# A nanobody against the head-to-tail stopper

The target was the head-to-tail stopper, a bacteriophage protein from the junction of capsid and tail. Its binding site consisted mostly of loops, with exposed hydrophobic side chains and backbone groups flanked by charged residues.

Target sequence: MSSRTISVPDIASESPLYEQSKKWLAENGIDENRVPLESVIVVTDESITYERIVLDENGVPVIGNGQYIQRESVTIPKLSAPETFGL

Starting nanobody (VHH): QVQLQESGGGVVGPGGSLRLACAFSGRIESTDLMAWFRQTPGEERDFVAAILLSDGRTSYGDFVEGRFTITRDNAKNTVNLQMNFLKPEDTADYYCAAIDVRRDRGGYEYWGQGTQVTVSS

This is the structural model for those sequences.
Amino acid sequence: MSSRTISVPDIASESPLYEQSKKWLAENGIDENRVPLESVIVVTDESITYERIVLDENGVPVIGNGQYIQRESVTIPKLSAPETFGL
Amino acid sequence: QVQLQESGGGVVGPGGSLRLACAFSGRIESTDLMAWFRQTPGEERDFVAAILLSDGRTSYGDFVEGRFTITRDNAKNTVNLQMNFLKPEDTADYYCAAIDVRRDRGGYEYWGQGTQVTVSS
């Protein structure tokens, strides 16, 4: 089993790789607007693990105790490899 | 860099209304969340209401019970809190806050100086 880390700042909206990363995330069902900018995405042969901003029932980011935006770690099946999108 | 300035606080009798405004300037992102909090001396800040700047979705603290409404005026770069049916327990300093939810580094990043609301019989 091999793993690879993708730094979100390297693929964010300021990045030359932004359009390719949008397509890759969408192909895997990931909403880029919920991915924290200082986080990383871990990609294995079979899965993608990333941090996601938690939303309440109205789709508003959840404010936790002490006024932090809550985040959760999510692991999903990998549907397409980042290399397919030039990443 | 975001700057926030609250206004509209004051003294009102029970059942009265006040409208708070939060003027903001600086860089605003589509992922920015703006919120109102309140605090009484010696207590933690309580969440009142939030609005997501991208599409106007809102969330309220349980104690609001439909009495307050948060809105954004894009033309004036303000976020407003309409407070109706005020109760003595609503007496507090009210703070406007902002955060880019994708850049959150341990809580709301920008705060106003607060505006006092006093509800007295």

All structures and binding effects here were predicted by computation, and none was measured. Numbering is sequential along each chain and follows no antibody scheme. Residues belong to the binder unless marked as the target's.

At the start, Leu33 in CDR1, framework Phe37 and Phe47, and Ile99 and Val101 in CDR3 covered a patch formed by target Pro61, Ile63 and Ile69. CDR2 met the target loop from Asp56 to Val60, and Arg102 in CDR3 reached the target stretch from Glu32 to Leu37. Each step mutated the current lead, initially the starting design, and was compared with it.

## Step 1: leucine 33 to asparagine, arginine 102 to isoleucine

Asn33 with Ile102 ranked far lower and was discarded. Leu33 had rested on target Pro61 and Ile63, while Arg102 hydrogen-bonded to the backbone of target Glu32 and Val35. The variant could not be placed reliably. Either mutation might have been responsible, since asparagine is polar and isoleucine's side chain cannot donate hydrogen bonds.

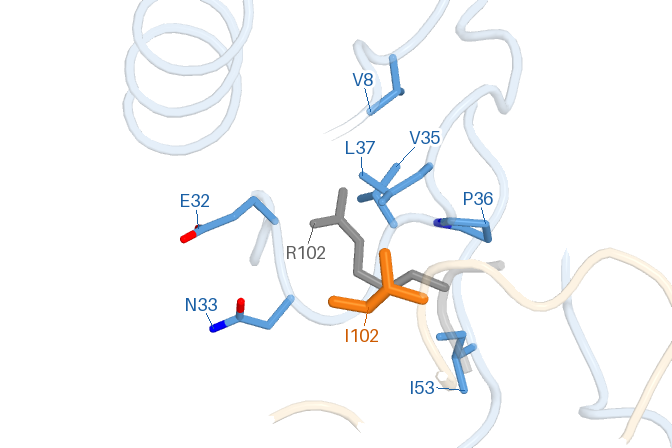
Arginine 102 to isoleucine, with the old side chain gray, the new one orange, and target residues including Glu32, Val35 and Leu37 blue. Throughout, dashed lines are the polar contacts of just the one model drawn; only those that persist from model to model count as bonds in the text.

## Step 2: arginine 102 to lysine, arginine 105 to isoleucine

Lys102 and Ile105 left predicted binding about the same and were not kept. Lysine preserved the hydrogen bonds to target Glu32 and Leu37 but lost the one to target Val35, suggesting that a long, positive donor could largely replace arginine. Ile105 only grazed target Arg71, and Arg57 lost its hydrogen bond to target Gly59.

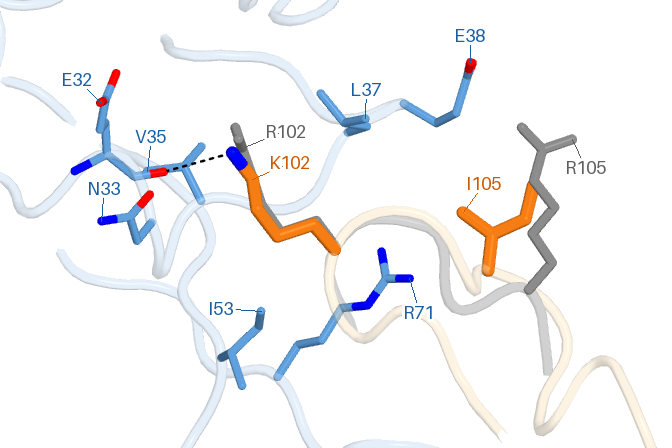
Arginine 102 to lysine and arginine 105 to isoleucine, with target Glu32, Val35, Leu37 and Arg71.

## Step 3: threonine 31 to isoleucine, aspartate 55 to asparagine

The Ile31 and Asn55 variant ranked about level with the current lead, which stayed. Neither position engaged the target steadily before or after. Elsewhere, Tyr108 gained contact with target Ile69, while Leu33 left target Ile63 and Arg57 left target Gly59, shifts that may have balanced out.

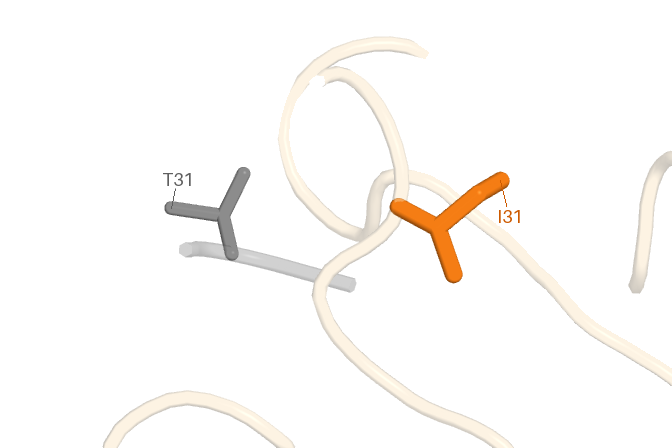
Threonine 31 to isoleucine, with the old binder overlaid on the new pose and no target residue close enough to draw.

## Step 4: arginine 102 to tyrosine, arginine 103 to threonine

Tyr102 and Thr103 were predicted to diminish binding and were dropped. Tyrosine made none of Arg102's hydrogen bonds and merely brushed target Asn33 and Pro61. Threonine gave up Arg103's packing against target Leu37, and Phe37 lost target Gln67. Together the mutations appeared to loosen CDR3's hold on this edge of the site.

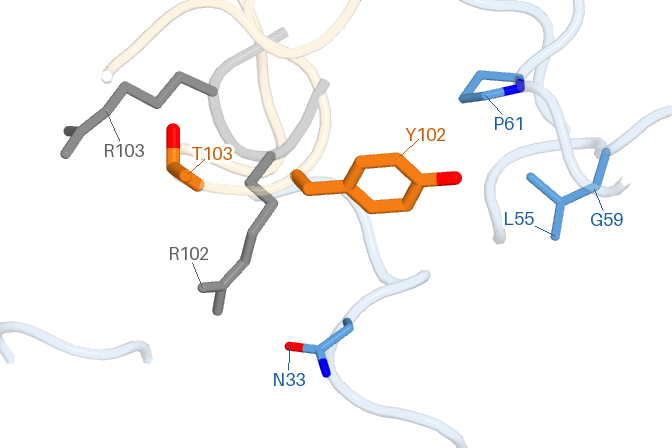
Arginine 102 to tyrosine and arginine 103 to threonine, with target Asn33 and Pro61 and the old binder overlaid on the new pose.

## Step 5: arginine 57 to phenylalanine

Phe57 alone ranked far lower, so arginine stayed. Arg57 had lain against target Gly59 and hydrogen-bonded to its backbone, whereas the variant had no dependable binding mode. That bond had vanished harmlessly in steps 2 and 3, so a rigid, nonpolar ring beside this polar turn seemed the likelier problem.

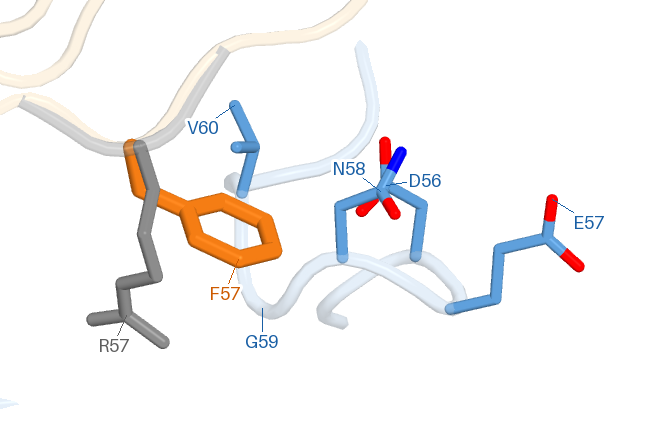
Arginine 57 to phenylalanine, overlaid on the earlier pose beside target Asp56 through Val60.

## Step 6: leucine 52 to phenylalanine

With Phe52, the design ranked lower and was set aside. Leu52 in CDR2 had lightly touched target Gly59 and Pro61, and the mutation left the complex uncertain. There may have been too little room for a ring.

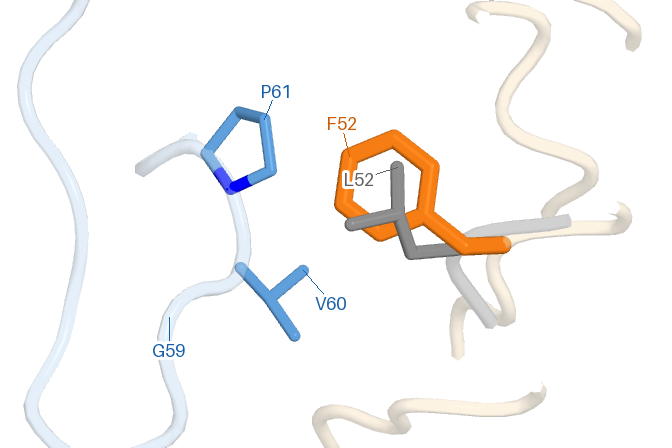
Leucine 52 to phenylalanine, with target Gly59, Val60 and Pro61.

## Step 7: serine 59 to tryptophan, glycine 107 to asparagine

Trp59 with Asn107 was predicted to diminish binding sharply and was rejected. Ser59 had hydrogen-bonded to target Asp56 and nestled against target Val60, while Gly107 had no stable contact. No convincing complex emerged. Tryptophan plausibly crowded the target loop, although losing glycine could also have reshaped CDR3.

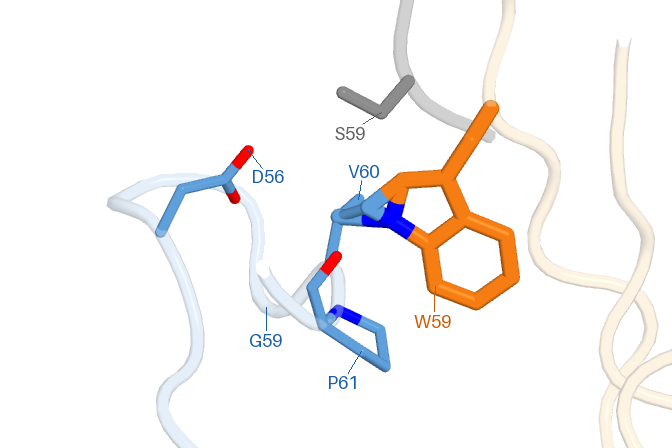
Serine 59 to tryptophan, with target Asp56 and Val60.

## Step 8: arginine 102 to aspartate

Asp102 by itself ranked lower and was not adopted. The variant had no reliable placement. Aspartate is short and negative, and its side chain cannot donate to backbone carbonyls, which probably made it a poor partner for target Glu32 and Val35.

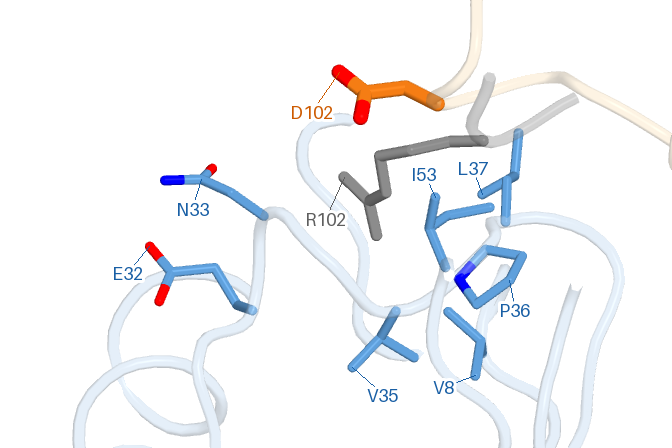
Arginine 102 to aspartate, with target Glu32, Asn33, Val35 and Leu37.

## Step 9: leucine 33 to tyrosine, serine 59 to tyrosine

Tyrosines at 33 and 59 ranked far lower, leaving the current lead unchanged. Both original residues had touched the target loop between Asp56 and Ile63, and the variant's position was uncertain. The rings may have been too bulky for this loop, though their effects could not be separated.

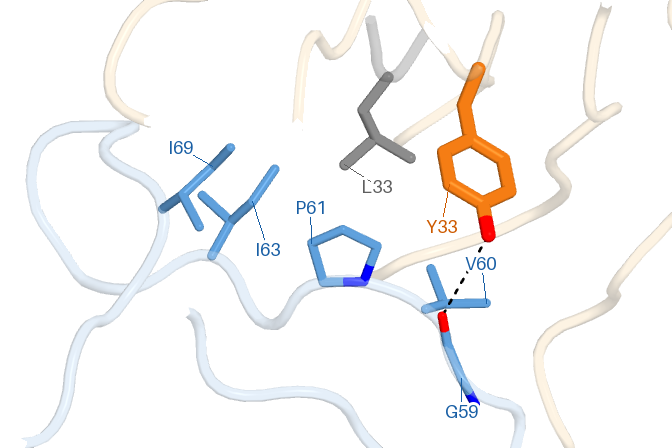
Leucine 33 to tyrosine, with target Pro61, Ile63 and Ile69.

## Step 10: aspartate 100 to lysine

Lys100 was predicted to boost binding, and this variant became the current lead. Position 100 made no steady target contact with either side chain. Nearby, however, Arg103 gained a salt bridge to target Asp10, and Arg105 settled against target Arg71 despite their like charges. Arg57 lost its hydrogen bond to target Gly59.

The benefit was therefore probably indirect. Reversing the charge may have rearranged CDR3 or better complemented a target that is acidic overall.

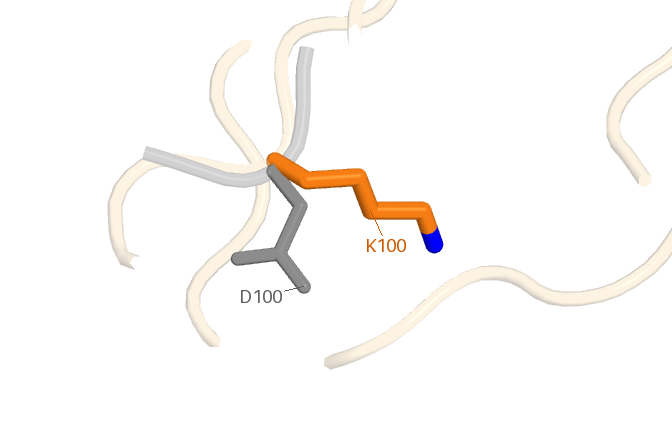
Aspartate 100 to lysine, with no target residue near enough to show.

## Step 11: serine 59 to glutamate, arginine 105 to lysine

Adding Glu59 and Lys105 gave a design that ranked far lower and was discarded. Ser59 had bonded to target Asp56, and Arg105 had leaned on target Tyr68 and Arg71. The variant gave no trustworthy complex. A larger, negative residue beside target Asp56 was the more obvious suspect, but the lysine was not tested alone.

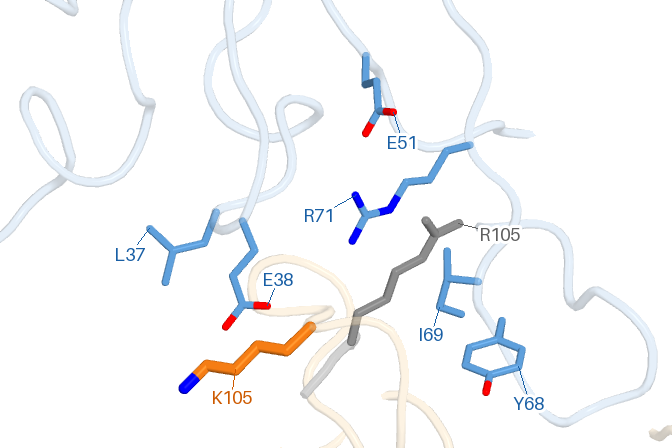
Arginine 105 to lysine, with target Glu38, Tyr68 and Arg71.

## Step 12: valine 101 to methionine, arginine 102 to leucine

Met101 and Leu102 greatly diminished predicted binding, and neither was kept. Val101 had fitted against target Ile53 and Pro61, next to Arg102's hydrogen bonds with the target backbone. The variant's binding mode was unresolved. Leucine removed the side-chain donors, and methionine may have been too long for valine's space.

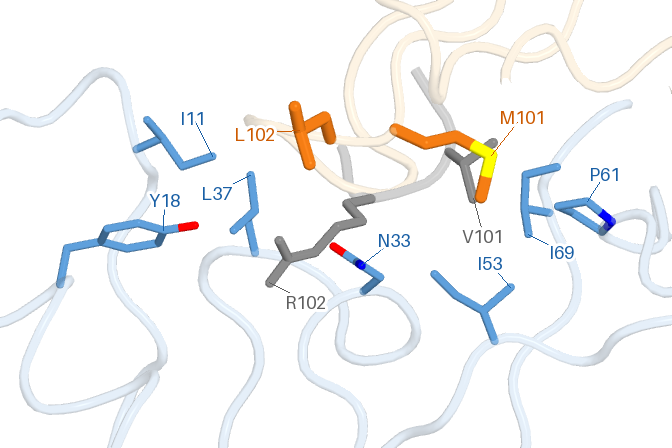
Valine 101 to methionine and arginine 102 to leucine, overlaid on the earlier pose with target Asn33, Leu37, Ile53 and Pro61.

## Step 13: methionine 34 to isoleucine, aspartate 104 to serine

Ile34 with Ser104 ranked lower and was dropped. In the current lead, Asp104 touched target Ile69, hydrogen-bonded to its backbone and formed a salt bridge with target Arg71. Ser104 instead bonded to target Arg71 through its own backbone, and Arg57 regained its bond to target Gly59.

Position 34 had no steady target contact in either design, but it usually points into a nanobody's core. The cost could have come from altered internal packing or from the lost aspartate contacts.

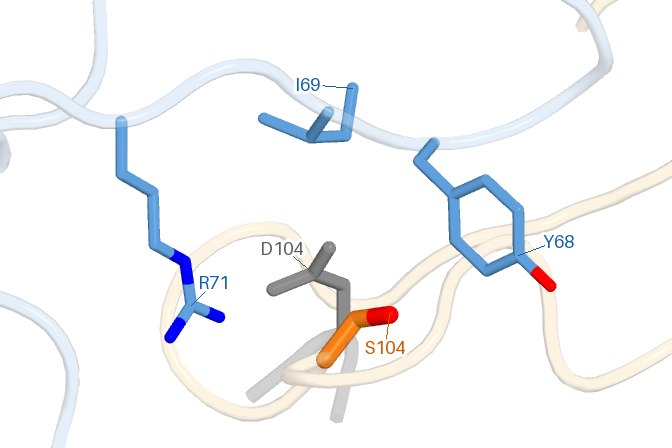
Aspartate 104 to serine, with target Tyr68, Ile69 and Arg71.

## Step 14: leucine 33 to alanine

Ala33 was predicted to diminish binding, so leucine remained. Alanine no longer reached target Pro61 and Ile63. Asp104 also lost hold of target Ile69, while Tyr108 picked up target Ile63 and Gln67. This single mutation suggested that position 33 needed enough hydrophobic length to meet the patch.

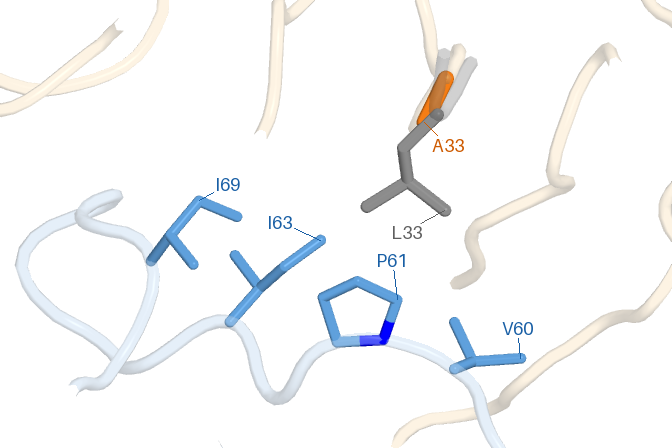
Leucine 33 to alanine, with target Pro61 and Ile63.

## Step 15: leucine 33 to aspartate, aspartate 104 to glutamate

The Asp33 and Glu104 variant ranked far lower and was rejected. It could not be positioned with confidence. Aspartate put a charge where leucine had covered target Pro61 and Ile63, probably a costly place to bury one. The longer glutamate might also have disturbed the contacts with target Ile69 and Arg71.

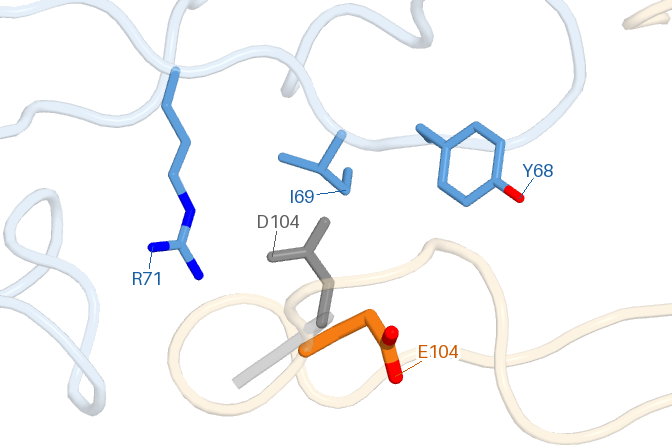
Aspartate 104 to glutamate, with target Tyr68, Ile69 and Arg71.

## Step 16: glycine 106 to aspartate, glutamate 109 to serine

Asp106 and Ser109 ranked higher together and joined Lys100 in the current lead. Asp106 just brushed target Glu38, where glycine had made no stable contact, and Ser109 lost glutamate's faint touch on target Tyr68. These contacts did not explain the gain, and neither mutation could be credited alone.

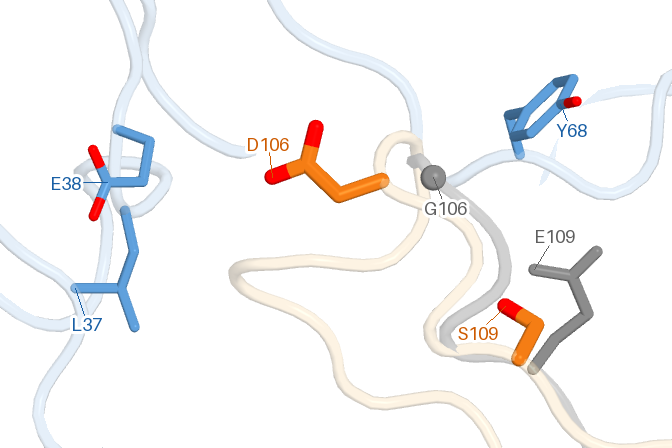
Glycine 106 to aspartate and glutamate 109 to serine, with target Leu37, Glu38 and Tyr68.

## Step 17: aspartate 104 to serine, tyrosine 108 to phenylalanine

Ser104 with Phe108 was predicted to boost binding, and both were carried forward. Serine stayed against target Ile69 without aspartate's hydrogen bond or salt bridge. Tyr108 had lacked a steady contact, but Phe108 packed against target Ile63, which Leu33 no longer touched.

Removing the hydroxyl may have helped the ring settle on the hydrophobic patch, although no variant isolated this. Ser104 had also been in the lower-ranked pair of step 13, so its companion mutation or the surrounding sequence apparently mattered.

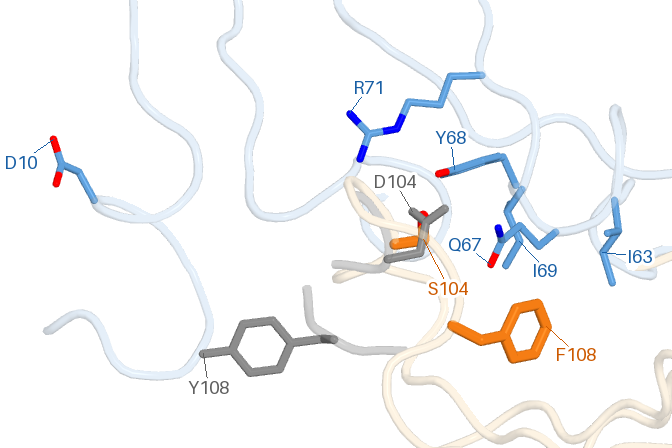
Aspartate 104 to serine and tyrosine 108 to phenylalanine, with target Ile63, Ile69 and Arg71.

## Step 18: arginine 57 to leucine, serine 59 to isoleucine

Leu57 with Ile59 ranked far lower and was not kept. Both new side chains met target Val60, but the hydrogen bonds from Arg57 to the backbone of target Asn58 and from Ser59 to target Asp56 disappeared. Leu33, Phe37 and Ile99 also lost target Pro61, Ile63 and Ile69, respectively. The polar CDR2 contacts may thus have helped align the wider interface.

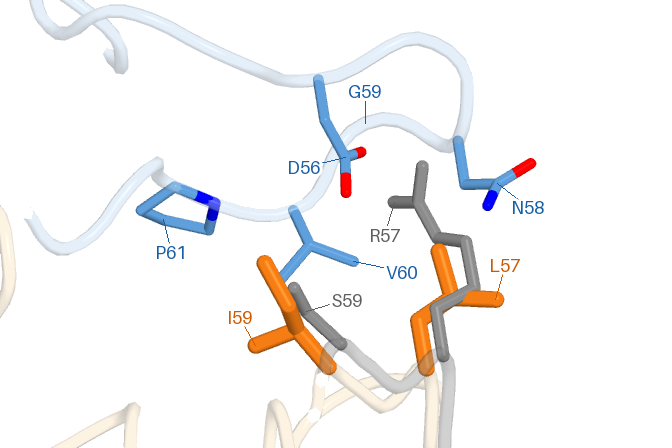
Arginine 57 to leucine and serine 59 to isoleucine, with target Asp56, Asn58 and Val60.

## The final design and what the predictions favored

The best design came from step 17 and ranked far higher than the start, with a confidently predicted interface. It carried aspartate 100 to lysine, aspartate 104 to serine, glycine 106 to aspartate, tyrosine 108 to phenylalanine and glutamate 109 to serine, all in CDR3.

Final sequence: QVQLQESGGGVVGPGGSLRLACAFSGRIESTDLMAWFRQTPGEERDFVAAILLSDGRTSYGDFVEGRFTITRDNAKNTVNLQMNFLKPEDTADYYCAAIKVRRSRDGFSYWGQGTQVTVSS

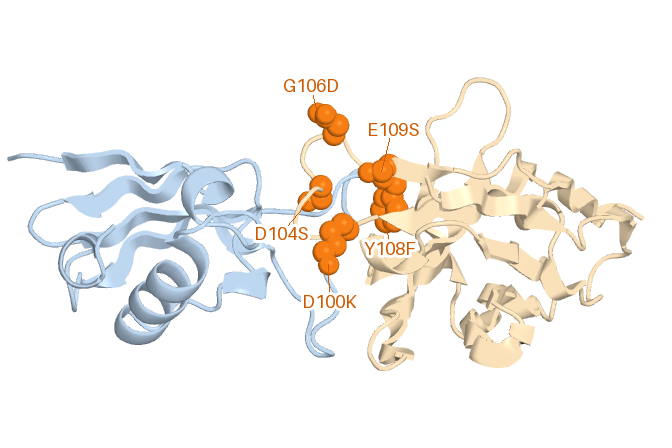
The final complex, with the target pale blue, the binder pale orange and the side chains that differ from the start as orange spheres.

The predictions favored hydrophobic cover over target Pro61, Ile63 and Ile69, supplied by aliphatic Leu33, Leu52, Ile99 and Val101 and aromatic Phe37, Phe47 and Phe108. Positions 37, 47 and 99 were never varied, so their role was inferred from contacts alone.

Around that patch, they favored hydrogen-bond donors: a long, positive residue at 102 for the backbone near target Glu32, arginine at 57 for the turn at target Asn58 and Gly59, and a small serine at 59 for target Asp56. The room for improvement lay in CDR3 on either side of Arg102, where lysine at 100 was the only gain traced to a single mutation.

The predictions argued against alanine at 33, phenylalanine at 52 or 57, and aspartate at 102. On the less direct evidence of paired mutations, they also disfavored polar or bulky residues at 33, larger residues at 59, and uncharged residues at 102.